The target is a bacterial EndoU nuclease domain-containing protein from Nocardia, possibly a single domain of it.

Target sequence: MTQGSEDYILGKHIKDAANYDASKGTWPDGTTGEDLDDLAEAAENSPARGPNKDGNFEREIDAGKTIGSVPEQLGGHVTTRYKVVTDRFGGVITMYPIP

Starting antibody Fv, numbered sequentially along each chain: VH: EVQLVESGGGLVQPGGSLRLSCAASGFTDGVYVTHWVRQAPGKGLEWVARIMDVPDVTRYADSVKGRFTISADTSKNTAYLQMNSLRAEDTAVYYCSRWELLVKSYRIVWGQGTLVTVSS VL: DIQMTQSPSSLSASVGDRVTITCRASQDIYKYLAWYQQKPGKAPKLLIYSASTLQSGVPSRFSGSRSGTDFTLTISSLQPEDFATYYCQQYNYSPYTFGQGTKVEIK

All structures and binding outcomes here are computed predictions, not measurements.

## Candidate 1

For the variant with heavy-chain V57I and light-chain Y96D, we'd expect stronger binding than for the starting sequence. In CDR-H2, valine meets only target D38, whereas the longer isoleucine also reaches E41 and A42 along the same helix. In CDR-L3, aspartate gives up tyrosine's hydrogen bond and packing with target E34 and sets like charges close together, while heavy-chain R50 gains a salt bridge to E34. The wider helix contact plausibly outweighs the repulsion, though neither replacement is isolated. This candidate becomes the parent sequence.

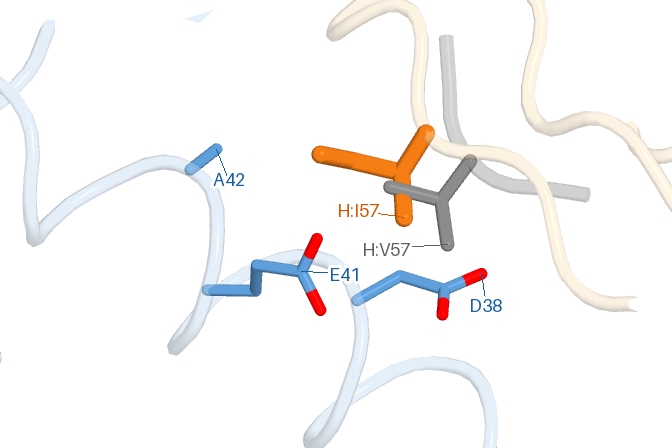
Heavy-chain V57I beside target D38, E41 and A42, with the old side chain gray, the new one orange and target residues blue. Only one of the repeated predictions is pictured each time, with dashes for its possible hydrogen bonds; the description keeps to bonds found in a majority of the models.

## Candidate 2

Heavy-chain G30I is predicted to make the binder far less sticky toward the target. In the parent sequence, the backbone of this CDR-H1 glycine hydrogen-bonds to target K65. The variant has no reliable modelled placement, so its contacts are unknown. Isoleucine branches right beside the backbone and may strain the loop. The replacement is dropped.

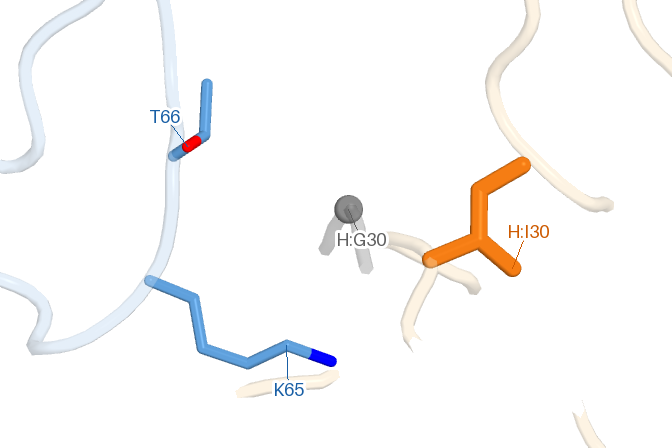
Heavy-chain G30I overlaid on the parent pose, near target K65 and T66.

## Candidate 3

Heavy-chain V31M is likely a wash. Methionine keeps valine's contact with target I67, extends to L39 and makes a backbone hydrogen bond with T66. This greasy patch appears to accept a longer side chain without rewarding it, and the parent sequence stands.

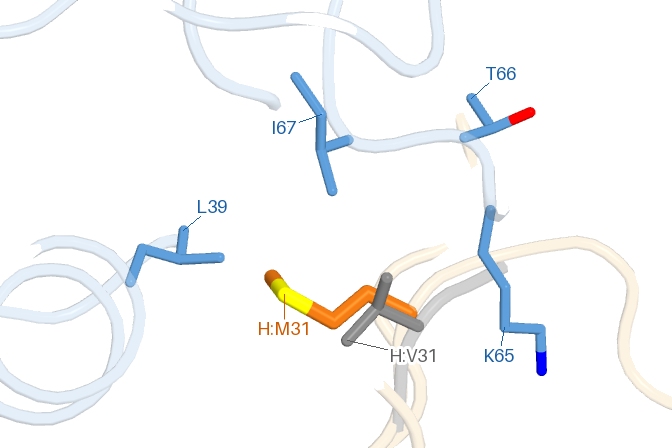
Heavy-chain V31M among target L39, K65, T66 and I67.

## Candidate 4

With heavy-chain M52K/L101W, we'd expect weaker binding than for the parent sequence. M52 lies against target D35, D38 and L39. Lysine forms salt bridges with the aspartates but leaves L39, and heavy-chain R50 loses its own bridge to D35. In CDR-H3, tryptophan meets the same target P28 and T31 as leucine. The lysine may merely compete with R50 while sacrificing hydrophobic contact, although tryptophan could share the blame. Neither is kept.

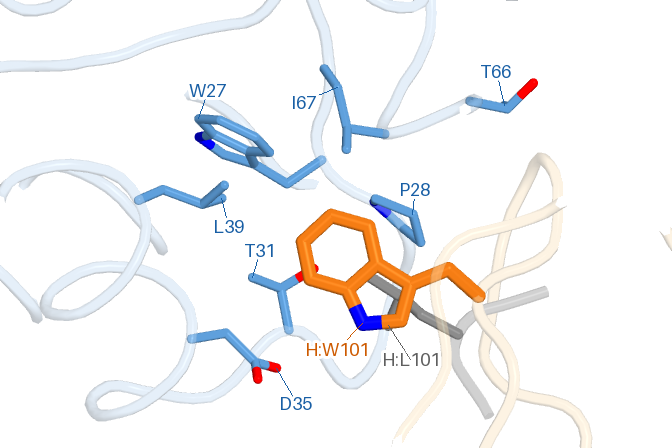
Heavy-chain L101W near target P28, T31 and D35.

## Candidate 5

Heavy-chain V31I/I57V with light-chain N92Y leaves the binder much less sticky in the prediction. In the parent sequence, heavy-chain V31 touches target I67, I57 spans the helix, and light-chain N92 hydrogen-bonds to the backbone of target G33 and E34. No dependable complex emerges for the variant. Since the starting antibody accommodates V57, a bulky tyrosine against the target backbone is a reasonable suspect, but an unproven one. All three are discarded.

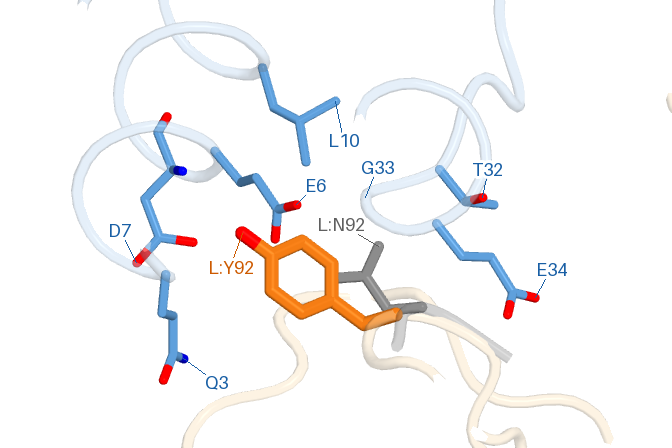
Light-chain N92Y overlaid on the parent pose, near target T32, G33 and E34.

## Candidate 6

Heavy-chain P55G/K104G with light-chain Y93K is likely an improvement. Light-chain Y93 rests against target Q3 and E6, while lysine forms salt bridges with E6 and D37, a good match for this acidic surface. Heavy-chain G55 gives up proline's contact with target L39 and only grazes A42, and position 104 has no lasting contact before or after. Heavy-chain D29 and V31 also regain backbone hydrogen bonds with target T66. Charge pairing and a more pliable CDR-H2 may each contribute. All three replacements enter the parent sequence.

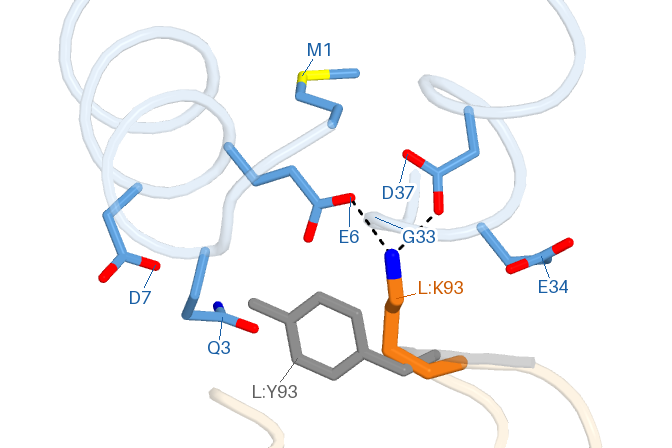
Light-chain Y93K near target Q3, E6, G33 and D37.

## Candidate 7

For the heavy-chain G55F variant, we'd expect binding on par with the parent sequence's. Phenylalanine fills a largely hydrophobic patch of target L39, A42, I61, A63 and Y82 that glycine leaves open. Meanwhile, CDR-H1 loses its backbone hydrogen bonds to target T66 and its contact with I67. The gain in one loop may be paid for in the other, and glycine stays.

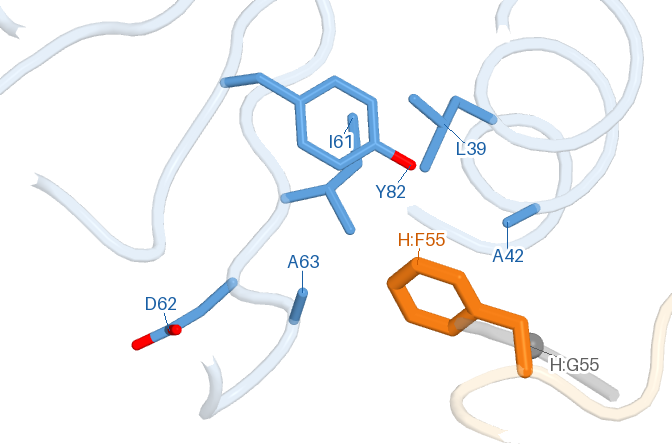
Heavy-chain G55F among target L39, A42, I61, A63 and Y82.

## Candidate 8

In the model, heavy-chain G30L/I57K makes the binder no more or less sticky. Leucine settles against target T66, which glycine only brushes, so position 30 can hold a side chain. K57 loses target A42 and forms a salt bridge with E41, but heavy-chain R59 loses its bridge to that glutamate and turns to D37. This looks like an exchange of partners with little net gain. The parent sequence is unchanged.

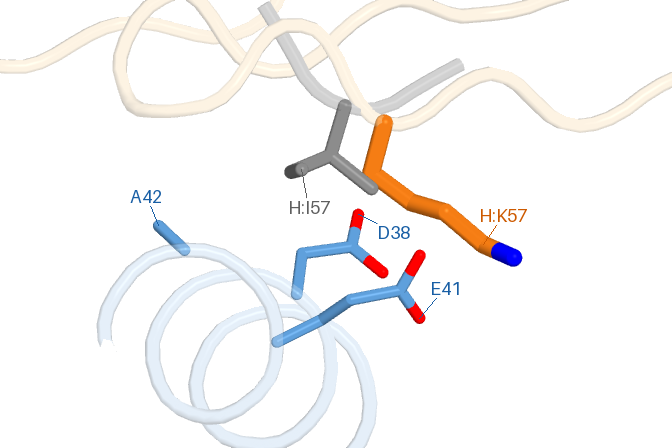
Heavy-chain I57K beside target D38, E41 and A42.

## Candidate 9

Heavy-chain R50S/L101I with light-chain Y32W is likely a major setback. In the parent sequence, heavy-chain R50 pairs with target D35 and D38, and L101 touches T31 and D35. Light-chain Y32 covers target G30, T31 and T32 and hydrogen-bonds to the T31 backbone. The variant cannot be placed with confidence. Removing a positive charge from the acidic center is a plausible cause, as is reshaping the contacts with the target loop. None is retained.

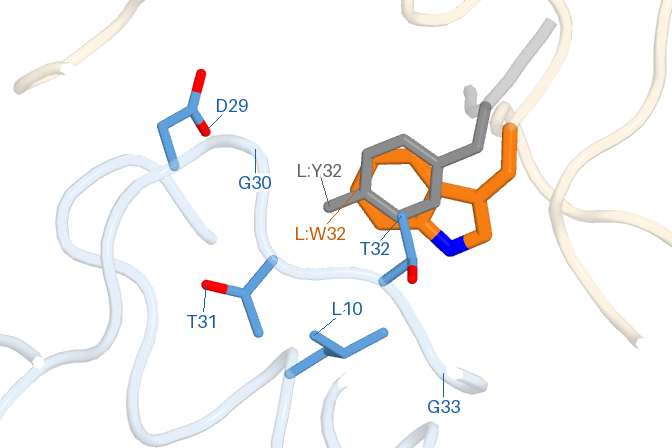
Light-chain Y32W overlaid on the parent pose, near target G30, T31 and T32.

## Candidate 10

With heavy-chain I57P/W99F, we'd expect far weaker binding than for the parent sequence. I57 covers target D38, E41 and A42, whereas W99 makes no persistent target contact, and the variant's position is unresolved. Proline may distort CDR-H2, or tryptophan may support the binding loops from within. The pair is dropped.

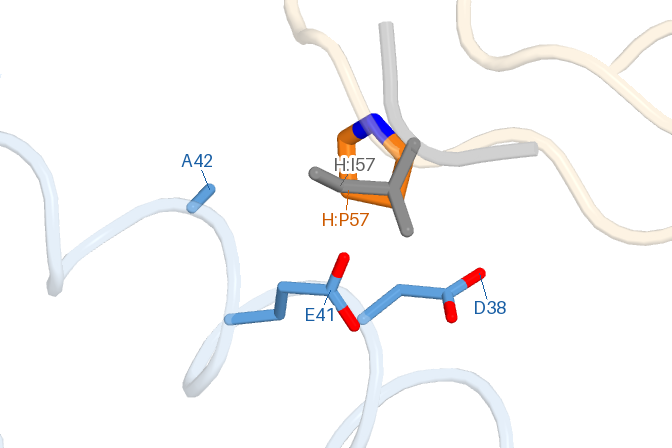
Heavy-chain I57P overlaid on the parent pose, beside target D38, E41 and A42.

## Candidate 11

Heavy-chain G30Q/G55N with light-chain K93H renders the binder far less sticky by prediction. The heavy-chain glycines only skim the target, G30 at K65 and T66 and G55 at A42, while light-chain K93 pairs with target E6 and D37. No trustworthy pose is found. Histidine, shorter and mostly neutral, would be a poor substitute in those salt bridges, but altered loop shapes could matter as much. The parent sequence stands.

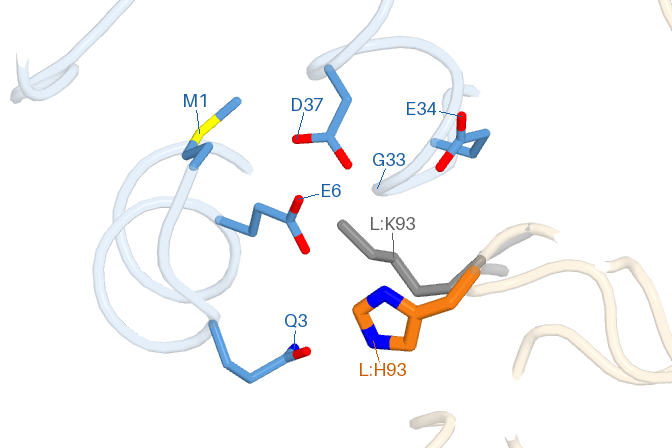
Light-chain K93H overlaid on the parent pose, near target E6, E34 and D37.

## Candidate 12

Heavy-chain G30N/L101N is likely a severe setback. G30 sits at the edge of target K65 and T66, and L101 lies against T31 and D35. The variant gives no credible complex to inspect. Asparagine at 101 may cost nonpolar contact and be hard to bury, though its effect cannot be separated from that at 30. Both are discarded.

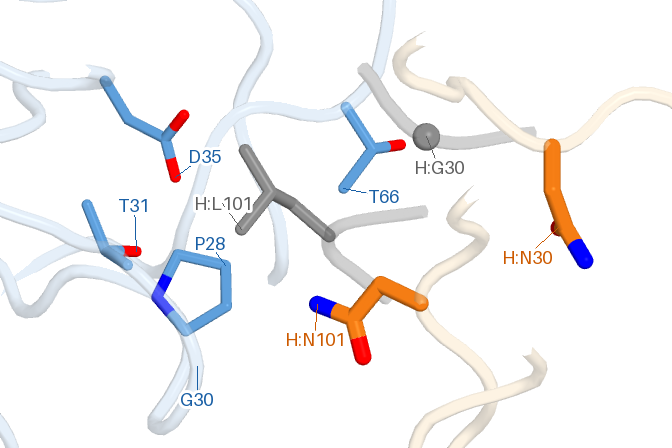
Heavy-chain L101N and G30N overlaid on the parent pose, near target P28, T31, D35 and T66.

## Candidate 13

For heavy-chain D53S with light-chain Y32W, we'd expect binding well below the parent sequence's. Serine cannot reproduce the salt bridge from D53 to target K65, and tryptophan lacks the hydroxyl that suits Y32 to bonding with the target T31 backbone. Again the pose is uncertain. Both candidates carrying Y32W fare badly in prediction, which casts suspicion on it, but each also removes a charge pair. Neither replacement is kept.

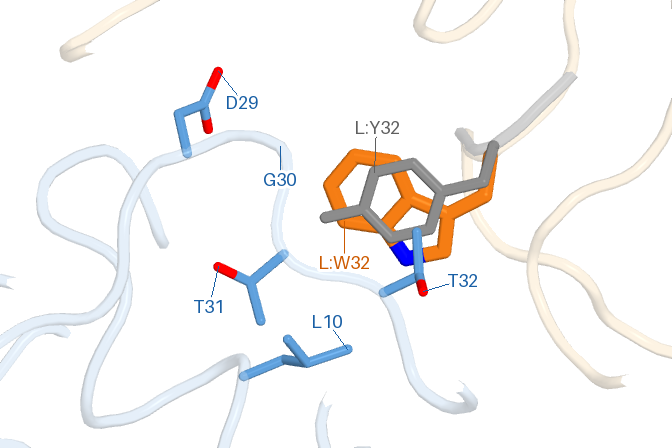
Light-chain Y32W overlaid on the parent pose, near target L10, G30, T31 and T32.

## Candidate 14

Heavy-chain Y106K makes the modelled binder less sticky. The CDR-H3 tyrosine lies against target G30, whereas lysine hydrogen-bonds to that residue's backbone and forms a salt bridge with D35. Elsewhere, the backbone bonds to target T66 disappear, as does the contact between heavy-chain M52 and target L39. A new charge pair apparently fails to repay the lost ring and these shifts, so tyrosine stays.

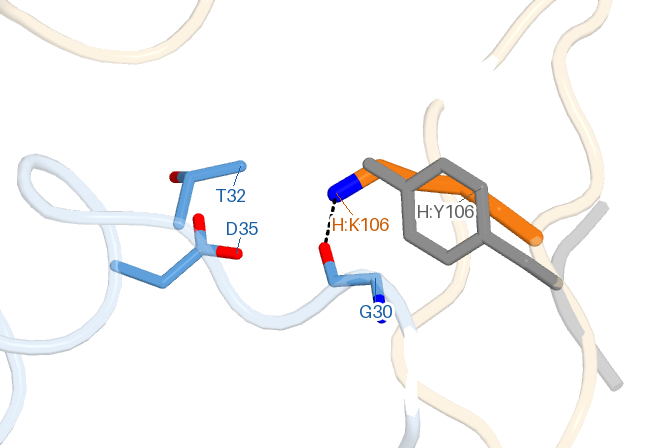
Heavy-chain Y106K near target G30, T32 and D35.

## Candidate 15

Heavy-chain V31I/V33L/V54I is likely to make little difference. I31 keeps target I67 and T66 and adds L39 and K65, while I54 adds K65 to valine's L39 and A63. Position 33 remains only marginally in touch with target D35. Slightly larger aliphatic side chains seem to fit without adding much, which also makes V31I a less likely culprit in candidate 5. The parent sequence is retained.

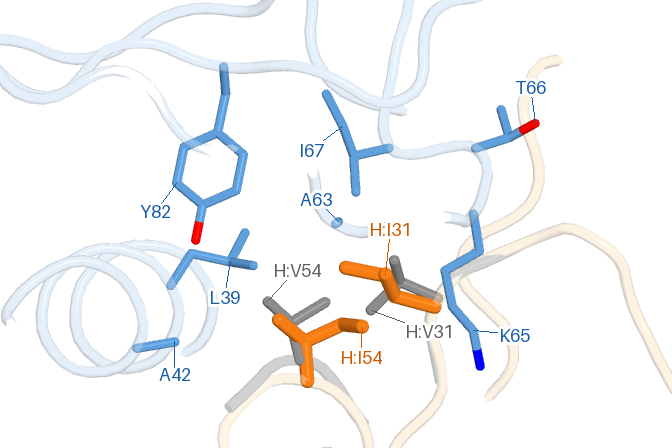
Heavy-chain V54I and V31I near target L39, A63, K65 and I67.

## Candidate 16

For the light-chain D96Y variant, we'd expect stronger binding than for the parent sequence. Aspartate has no stable target contact here, while the restored tyrosine lies against target E34 and hydrogen-bonds to it. Heavy-chain R59 also settles against E34 and exchanges target E41 for D37. A neutral hydrogen-bond donor appears to suit this glutamate better than another acid, suggesting that candidate 1 gained despite Y96D. This becomes the parent sequence.

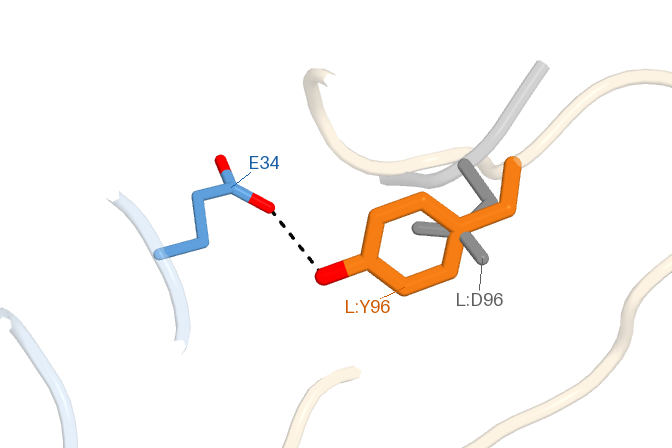
Light-chain D96Y beside target E34.

## Candidate 17

Heavy-chain I57L/T58K with light-chain K93Y is predicted to leave the binder less sticky. Leucine keeps target D38 and E41 but misses A42, and position 58 stays clear of the target. Light-chain K93 now hydrogen-bonds to target Q3 and leans on E34, and tyrosine preserves only the Q3 bond. Thinner helix contact and the loss of a positive charge near target acids could each explain the decline. None is carried forward.

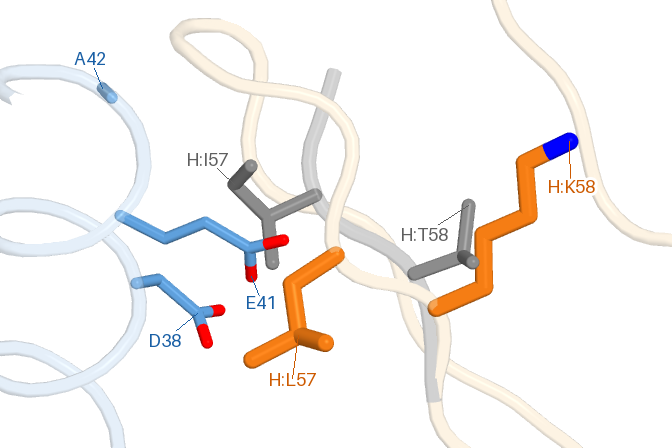
Heavy-chain I57L and T58K, with target D38, E41 and A42.

## Candidate 18

Heavy-chain D56G with light-chain N92D is likely a wash. Heavy-chain position 56 has no sustained target contact in either form, and light-chain position 92 only grazes target E34 as asparagine or aspartate. Both seem peripheral in this pose, and the parent sequence stands.

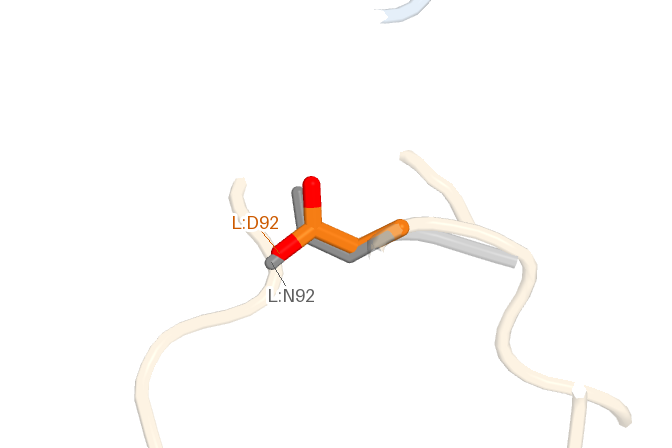
Light-chain N92D, with no target residue close enough to be drawn.

## What the predictions favor

The best design is candidate 16, carrying heavy-chain P55G/V57I/K104G and light-chain Y93K. Its modelled interface is confident, and its predicted binding is far better than the starting antibody's.

Final sequence: VH: EVQLVESGGGLVQPGGSLRLSCAASGFTDGVYVTHWVRQAPGKGLEWVARIMDVGDITRYADSVKGRFTISADTSKNTAYLQMNSLRAEDTAVYYCSRWELLVGSYRIVWGQGTLVTVSS VL: DIQMTQSPSSLSASVGDRVTITCRASQDIYKYLAWYQQKPGKAPKLLIYSASTLQSGVPSRFSGSRSGTDFTLTISSLQPEDFATYYCQQYNKSPYTFGQGTKVEIK

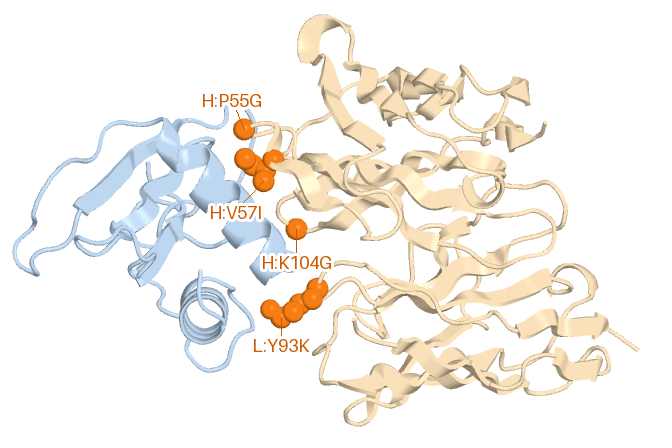
The final complex, with the target pale blue, the binder pale orange and side chains that differ from the start as orange spheres.

The predictions favor a binder that meets the acidic target helix with well-placed charges: heavy-chain R50 at D35 and D38, and R59 at E34, D37 and D38. Target E34 also suits the hydrogen-bonding tyrosine at light-chain 96, with lysine nearby at 93. At the margins, heavy-chain D53 pairs with target K65, and light-chain K31 with target D29.

Nonpolar side chains complete the fit. Heavy-chain M52, V54 and I57 cover the helix around target L39 and A42, V31 meets I67, and L101 and V103 rest on D35 and V78, respectively. CDR-H1 bonds to the target T66 backbone, while tyrosines at heavy-chain 106 and light-chain 32 and 91 line the target loop from G30 to T32.

The clearest things to avoid are isoleucine at heavy-chain 30, lysine at heavy-chain 106 and aspartate at light-chain 96. Tryptophan at light-chain 32, proline at heavy-chain 57 and loss of heavy-chain M52, R50 or D53 are suspect, though seen only in combinations. Extra bulk at heavy-chain 31, 54 or 55 brings no predicted gain, and new salt bridges seem to offer little when they displace existing contacts.